Designing a minibinder against a GreA/GreB family elongation factor

A tryptophan sits on a helix of this target, a bacterial GreA/GreB family elongation factor, offering a broad aromatic surface among several arginines. Our binder is a 91-residue miniprotein that lays its strands across this site. All structures and binding outcomes here are computed, and none has been tested by experiment.

The target sequence: MNAGPVVSTLDYARLQPLLEGPHLDAPVWRLRTLLERARRVAPRQVPPDVVTMNSRVVVRHPGDNEPETYDLCYPDADSRGLSVLSPLGAALLGAREGESVECAGGRVSRRVTVERIAYQPERERHFDR

The starting binder: MKLKITLNINGKEVEVDDPEELERRLKQKPSIYLQVFVELKDFTVEVLIRVERDKDGNLIVYAAIGDEPPKIVAVIKADEEEAEVTVSFEV

In silico complex, binder last:
Amino acid sequence: MNAGPVVSTLDYARLQPLLEGPHLDAPVWRLRTLLERARRVAPRQVPPDVVTMNSRVVVRHPGDNEPETYDLCYPDADSRGLSVLSPLGAALLGAREGESVECAGGRVSRRVTVERIAYQPERERHFDR
Amino acid sequence: MKLKITLNINGKEVEVDDPEELERRLKQKPSIYLQVFVELKDFTVEVLIRVERDKDGNLIVYAAIGDEPPKIVAVIKADEEEAEVTVSFEV
Repeated sequence: MNAGPVVSTLDYARLQPLLEGPHLDAPVWRLRTLLERARRVAPRQVPPDVVTMNSRVVVRHPGDNEPETYDLCYPDADSRGLSVLSPLGAALLGAREGESVECAGGRVSRRVTVERIAYQPERERHFDR
Repeated sequence: MKLKITLNINGKEVEVDDPEELERRLKQKPSIYLQVFVELKDFTVEVLIRVERDKDGNLIVYAAIGDEPPKIVAVIKADEEEAEVTVSFEV
């Protein structure tokens, strides 16, 4: 159904500085691949079922009885959220509710499911964050 | 230049992208990045690939499997019209 991840033009622009880090850094390469295949959409046109930066996402991991909740965040020193540079964070950005996505983990990847988006800034019209 | 990249993971070959599409992207940007998930019988692995045009016009191909550091897997001279690269990993 969906051709690939959806990323707002605001998130796209705010993510660009992260790509200027060390050149032999797999997390940065992974983020670049995501952004290159992403369909860019104005913030006011982002569908409400898309994981965006600063979204709170309920994720089902394989084999777990209970899902886990993450806040998808930009990397910084005080963030207790899930960094977009992490394998899971990169897999979630731009995914849709109900979608299963492949998440890197060591040499073996795993498939996780976006069970629910508990908070999406665009859905709540929080465009200034 | 047309560049064909094939991954060989435990004997399974996967063509990474269409060579014509790779050529088009490399004309627009000096570096491109690819993410490939290769499904094997019992598990899936992620391979990340960077193709970079250096200052002399050569193409440098880097690959990283899983959490391992990226490494150079091929250098293709600027005067080549076509090249085929096979990147092999045993997991």

At the outset, binder residues Tyr33, Leu48, Arg50, Tyr62 and Pro70 surround that tryptophan, the target's Trp29. Binder Glu46 pairs with target Arg30, and binder Thr44 hydrogen-bonds to target Ser109. Each design below mutates the binder, starting from the best design so far.

Design 1. With lysine in place of Leu48, the modelled complex appears far less stable than the starting one. The leucine rests against the target's Ala26, Trp29 and Arg30, while the lysine variant has no reliable docked position. A likely reason is that a longer, positively charged side chain fits poorly on a nonpolar patch beside an arginine.

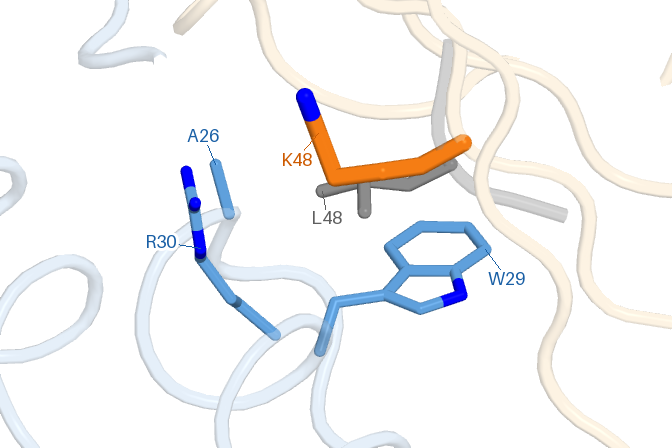
Lysine in place of Leu48, with the old side chain gray, the new one orange, and target residues Ala26, Trp29 and Arg30 blue. In every panel, a dashed line is a polar contact in that particular model; the discussion ignores those that don't recur across predictions.

Design 2. The sequence containing aspartate in place of Tyr33 is predicted to bind more tightly. The tyrosine lies against target Trp29 and Arg32. Aspartate keeps the tryptophan contact and forms a salt bridge with Arg32, which plausibly explains the gain. Elsewhere, binder Asp67 gains a backbone-to-backbone hydrogen bond with target Gly106, although binder Arg50 now sits near the like charge of Arg32. This becomes the best design so far.

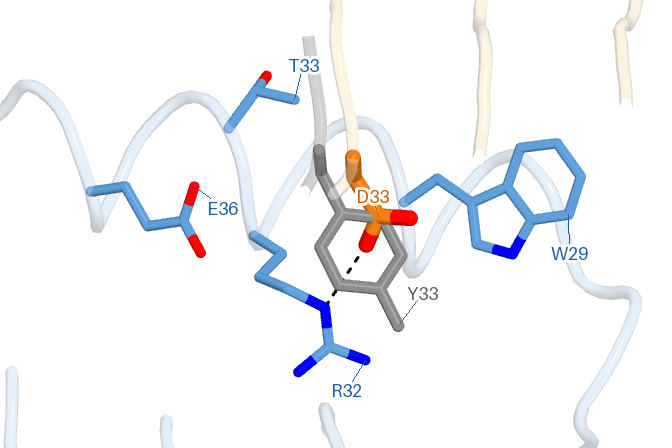
Aspartate in place of Tyr33, with target Trp29, Arg32, Thr33 and Glu36.

Design 3. Put tryptophan in place of Glu46 and what you get is a steep decline in predicted binding. The glutamate makes a salt bridge with target Arg30 and touches Ala104. With a bulky neutral ring there, the binder cannot be placed with confidence. Lost charge, added size or both could be responsible.

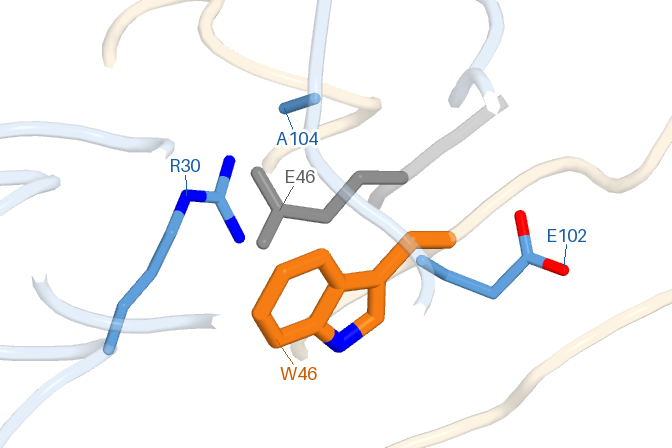
Tryptophan in place of Glu46, with target Arg30, Glu102 and Ala104.

Design 4. Modelled with the target, the variant with alanine in place of Gln35 is seemingly a much weaker binder. The glutamine leans on target Thr33 and hydrogen-bonds to Arg37. Alanine is short and has no polar group to offer, which may be why no convincing complex emerges.

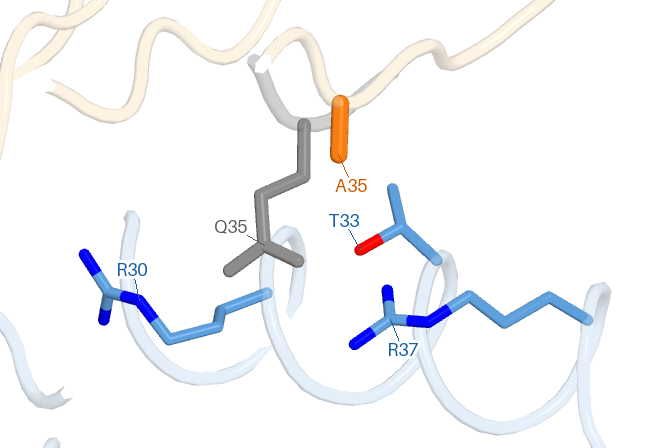
Alanine in place of Gln35, with target Arg30, Thr33 and Arg37.

Design 5. Carrying tyrosine in place of Phe37, glutamate in place of both Thr44 and Arg50, and lysine in place of Gly66, the computed complex appears far less stable than the best design so far. Beforehand, Phe37 and Thr44 both meet target Glu102 and Ser109, Arg50 lies on Trp29, and Gly66 grazes Gly106 and Arg107. Afterward, the binder's placement is uncertain. A new acid near Glu102 and a new base near Arg107 could both be repelled, but no single mutation can be blamed.

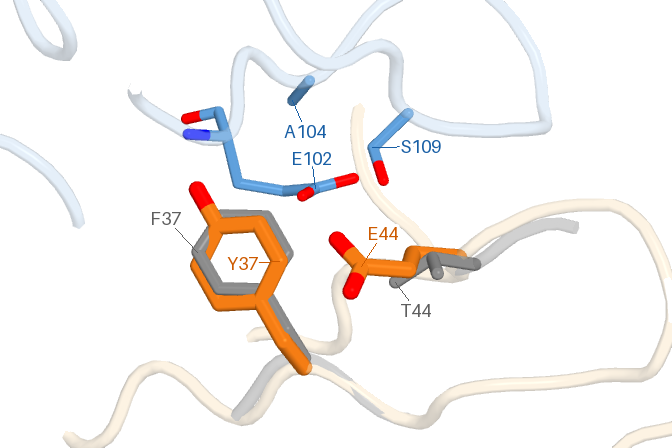
Glutamate in place of Thr44 and tyrosine in place of Phe37, laid onto the earlier design's pose, with target Glu102, Ala104 and Ser109.

Design 6. The sequence with proline in place of Ala64 is expected to bind much more loosely. The alanine only brushes target Ala26, so lost contact hardly explains why the variant finds no dependable fit. Position 64 lies in a strand, and proline, with its constrained ring and missing backbone NH, may distort the sheet.

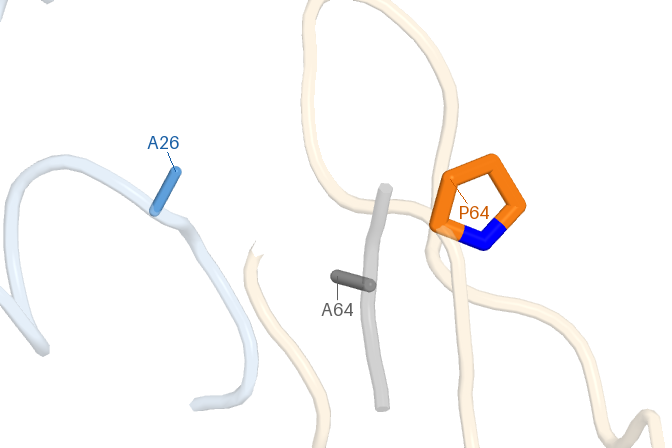
Proline in place of Ala64, with target Ala26.

Design 7. Introduce alanine in place of Glu68 and predicted binding declines. This loop glutamate forms a salt bridge with target Arg107, whereas alanine makes no lasting contact. Binder Leu48 and Ala64 gain contact with target Trp29, but Leu48 leaves Arg30, and the hydrogen bonds from binder Gln35 to Arg37 and binder Glu90 to Arg107 disappear. The charge pair seems to help hold the wider interface in position.

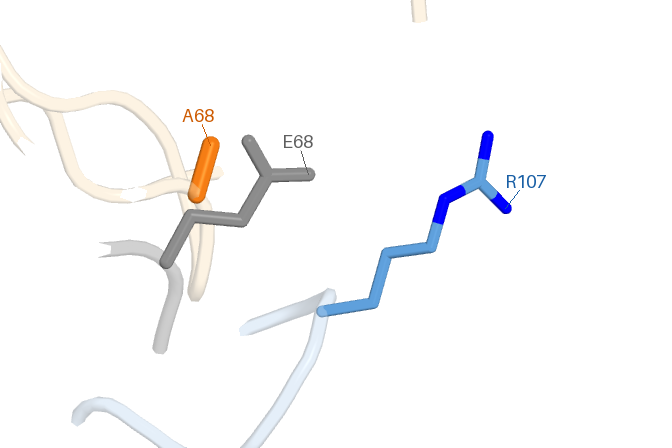
Alanine in place of Glu68, with target Arg107.

Design 8. The variant with glutamate in place of Gln35, lysine in place of Glu46, tyrosine in place of Leu48 and glutamate in place of Arg50 is modelled as a far weaker binder. The original residues line the target helix, between them touching Ala26, Trp29, Arg30, Thr33 and Arg37. The variant yields no trustworthy arrangement. Lysine facing Arg30 is one suspect, though the effects cannot be separated here.

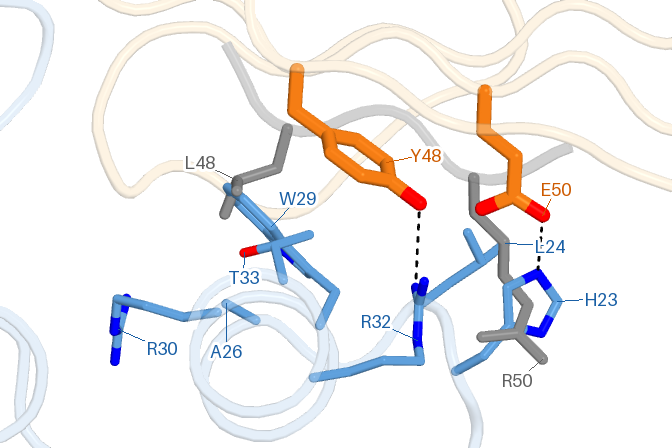
Tyrosine in place of Leu48 and glutamate in place of Arg50, with target residues including Ala26, Trp29, Arg30 and Arg32.

Design 9. With tyrosine in place of Leu48 as its only mutation, the predicted complex appears much less stable. Leucine's contacts with target Ala26 and Arg30 give way to an ill-defined interface. Lysine and tyrosine are both longer and more polar than leucine, which suggests that this spot suits a compact hydrophobic side chain.

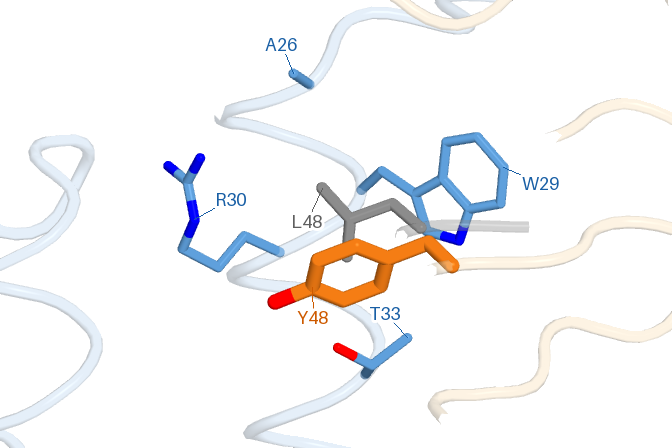
Tyrosine in place of Leu48, with target Ala26, Trp29, Arg30 and Thr33.

Design 10. The sequence containing glutamate in place of Phe37 is computed to bind far more loosely. The phenyl ring sits against target Glu102 and Ser109, and the variant does not dock convincingly. The mutation probably costs twice, removing a broad packing surface and setting one negative charge beside another.

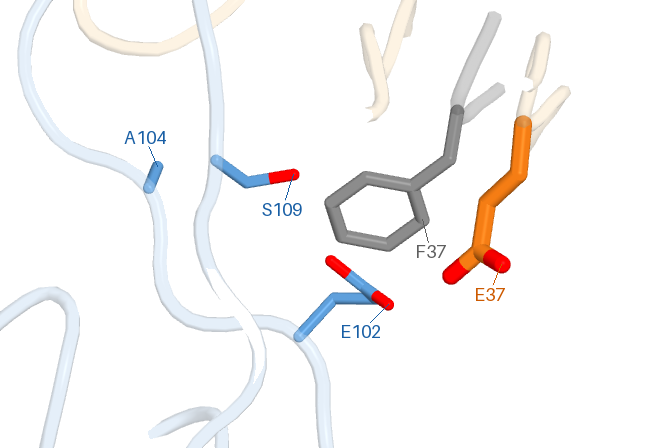
Glutamate in place of Phe37, with target Glu102, Ala104 and Ser109.

Design 11. Put lysine in place of Ala64 and predicted binding falls sharply. Alanine's contact with target Ala26 is marginal, yet with lysine the whole placement becomes doubtful. Taken with the proline result, this suggests a position that needs a small residue compatible with a strand.

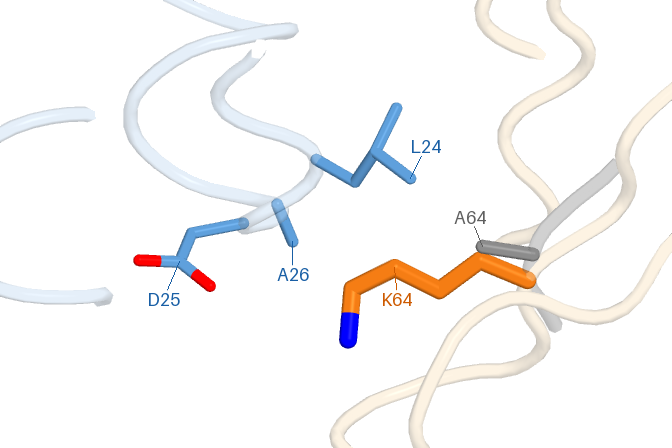
Lysine in place of Ala64, with target Leu24, Asp25 and Ala26.

Design 12. In the modelled complex, the variant with valine in place of Pro70 is seemingly a weaker binder. This loop proline touches target Leu24 and Trp29, while valine reaches only Trp29. Binder Glu90 and Val91 also lose their contacts with target Arg107. The proline ring may both fill the space and steady the loop.

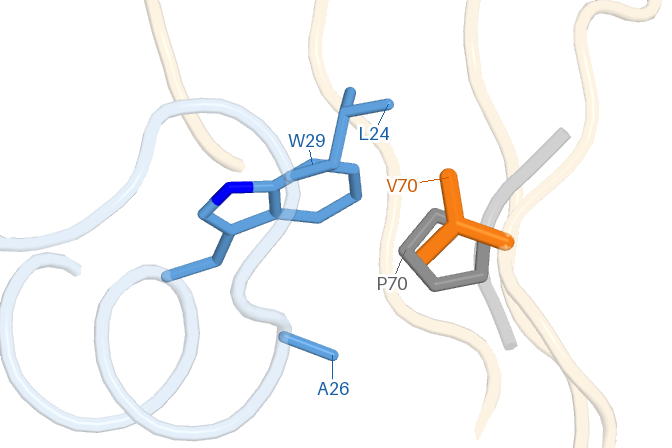
Valine in place of Pro70, with target Leu24, Ala26 and Trp29.

Design 13. Carrying glutamate in place of Arg25, the computed complex appears about as stable as the best design so far. The arginine, on the binder's helix, forms a salt bridge with target Glu36. Glutamate has no consistent partner, and one hydrogen bond from binder Thr44 to target Ser109 also goes. This salt bridge apparently contributes little, but with nothing gained, Arg25 stays.

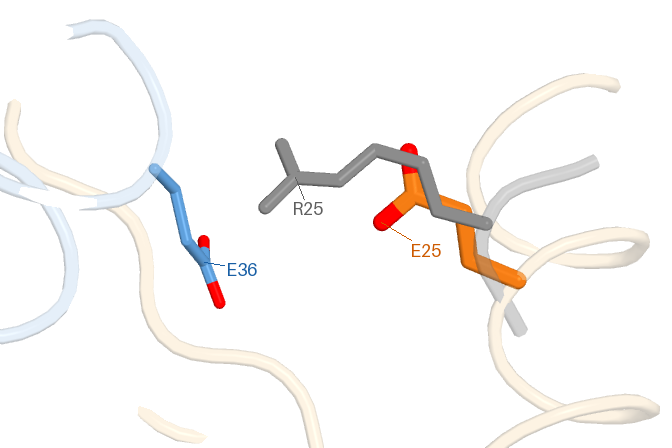
Glutamate in place of Arg25, with target Glu36.

Design 14. The sequence with glutamate in place of Asp67 is predicted to bind more tightly. The aspartate, in a loop, touches target Gly106 and bonds to it backbone to backbone. Glutamate keeps this, adds a hydrogen bond to the Gly106 backbone and reaches target Pro87 and Ala104, although binder Val91 loses contact with Arg107. The charge is unchanged, so the extra length is the likely benefit. This is now the best design so far.

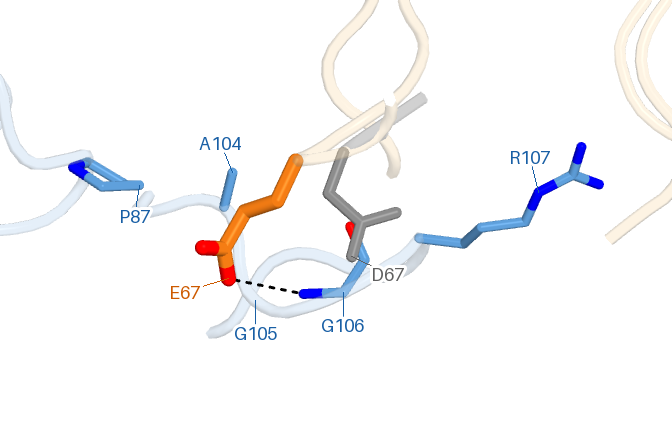
Glutamate in place of Asp67, with target Pro87 and Ala104 through Arg107.

Design 15. Introduce glutamate in place of Lys27, isoleucine in place of Leu34, lysine in place of Glu52 and aspartate in place of Glu68, and predicted binding improves. Before and after, position 27 has no regular target contact and position 34 just skims Thr33. Lys52 still touches target His23 but lacks the glutamate's hydrogen bond, while binder Arg50 gains a hydrogen bond to that histidine and binder Tyr62 settles against it. Asp68 preserves the salt bridge with target Arg107. The rearrangement around His23 may help, but no one mutation can take the credit. All four are carried forward.

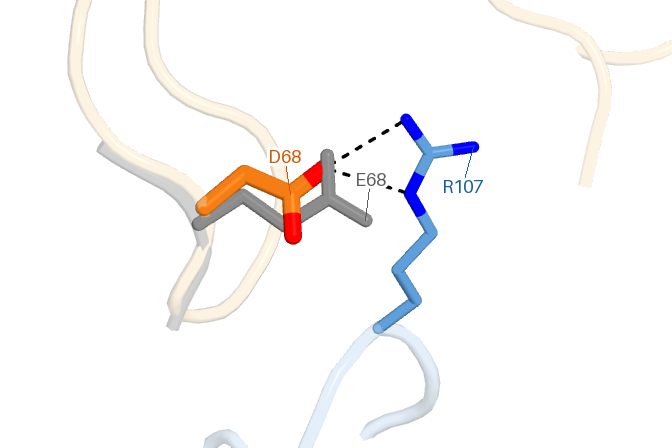
Aspartate in place of Glu68, with target Arg107.

Design 16. The variant with isoleucine in place of Glu46 is modelled as a much weaker binder. Where glutamate pairs with target Arg30 and rests on Ala104, isoleucine leaves no credible docking. It is much smaller than tryptophan yet also fares badly, which points to the lost negative charge as the shared problem.

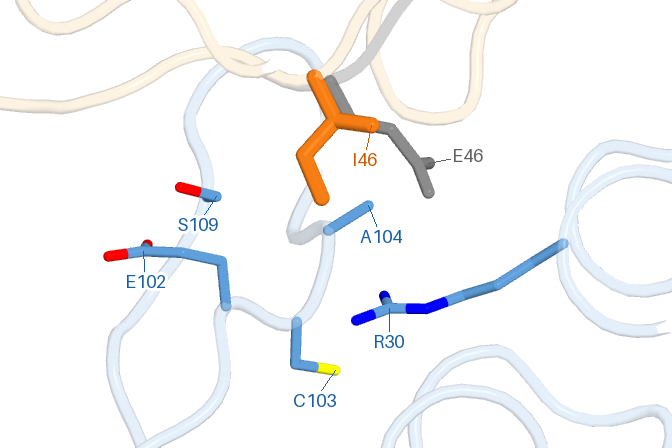
Isoleucine in place of Glu46, with target residues including Arg30, Glu102 and Ala104.

The overall best is design 15, which differs from the start by Glu27, Asp33, Ile34, Lys52, Glu67 and Asp68. Its interface is modelled with confidence, and it is predicted to bind far better than the starting design.

The final sequence: MKLKITLNINGKEVEVDDPEELERRLEQKPSIDIQVFVELKDFTVEVLIRVKRDKDGNLIVYAAIGEDPPKIVAVIKADEEEAEVTVSFEV

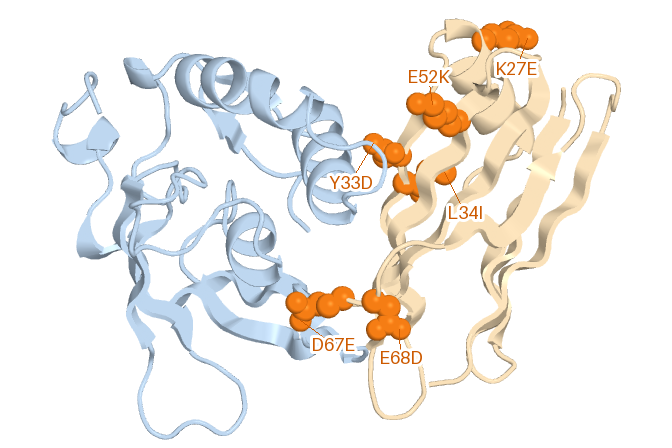
The final complex, with the target pale blue, the binder pale orange and the side chains that differ from the start as orange spheres.

So what does this target want? The predictions favor acidic side chains facing three of its arginines: binder Asp33 at Arg32, Glu46 at Arg30, and aspartate or glutamate at position 68 for Arg107. They also favor a polar glutamine at binder position 35 to reach target Arg37, and the longer glutamate at 67 to engage target Pro87 and Gly106. Charge pairs are not all equal, since the one with target Glu36 seems dispensable.

For packing, the models prefer binder Leu48 against target Ala26 and Arg30, binder Phe37 against Glu102, and binder Pro70 on Trp29, with a small alanine at 64. Binder Arg50 and Tyr62 also cover the tryptophan, and Thr44 bonds to target Ser109, though none of these three is tested alone. The predictions argue against longer polar side chains at 48, an acid at 37, proline or lysine at 64, valine at 70, trimming 35 to alanine, and removing the negative charge at 46 or 68.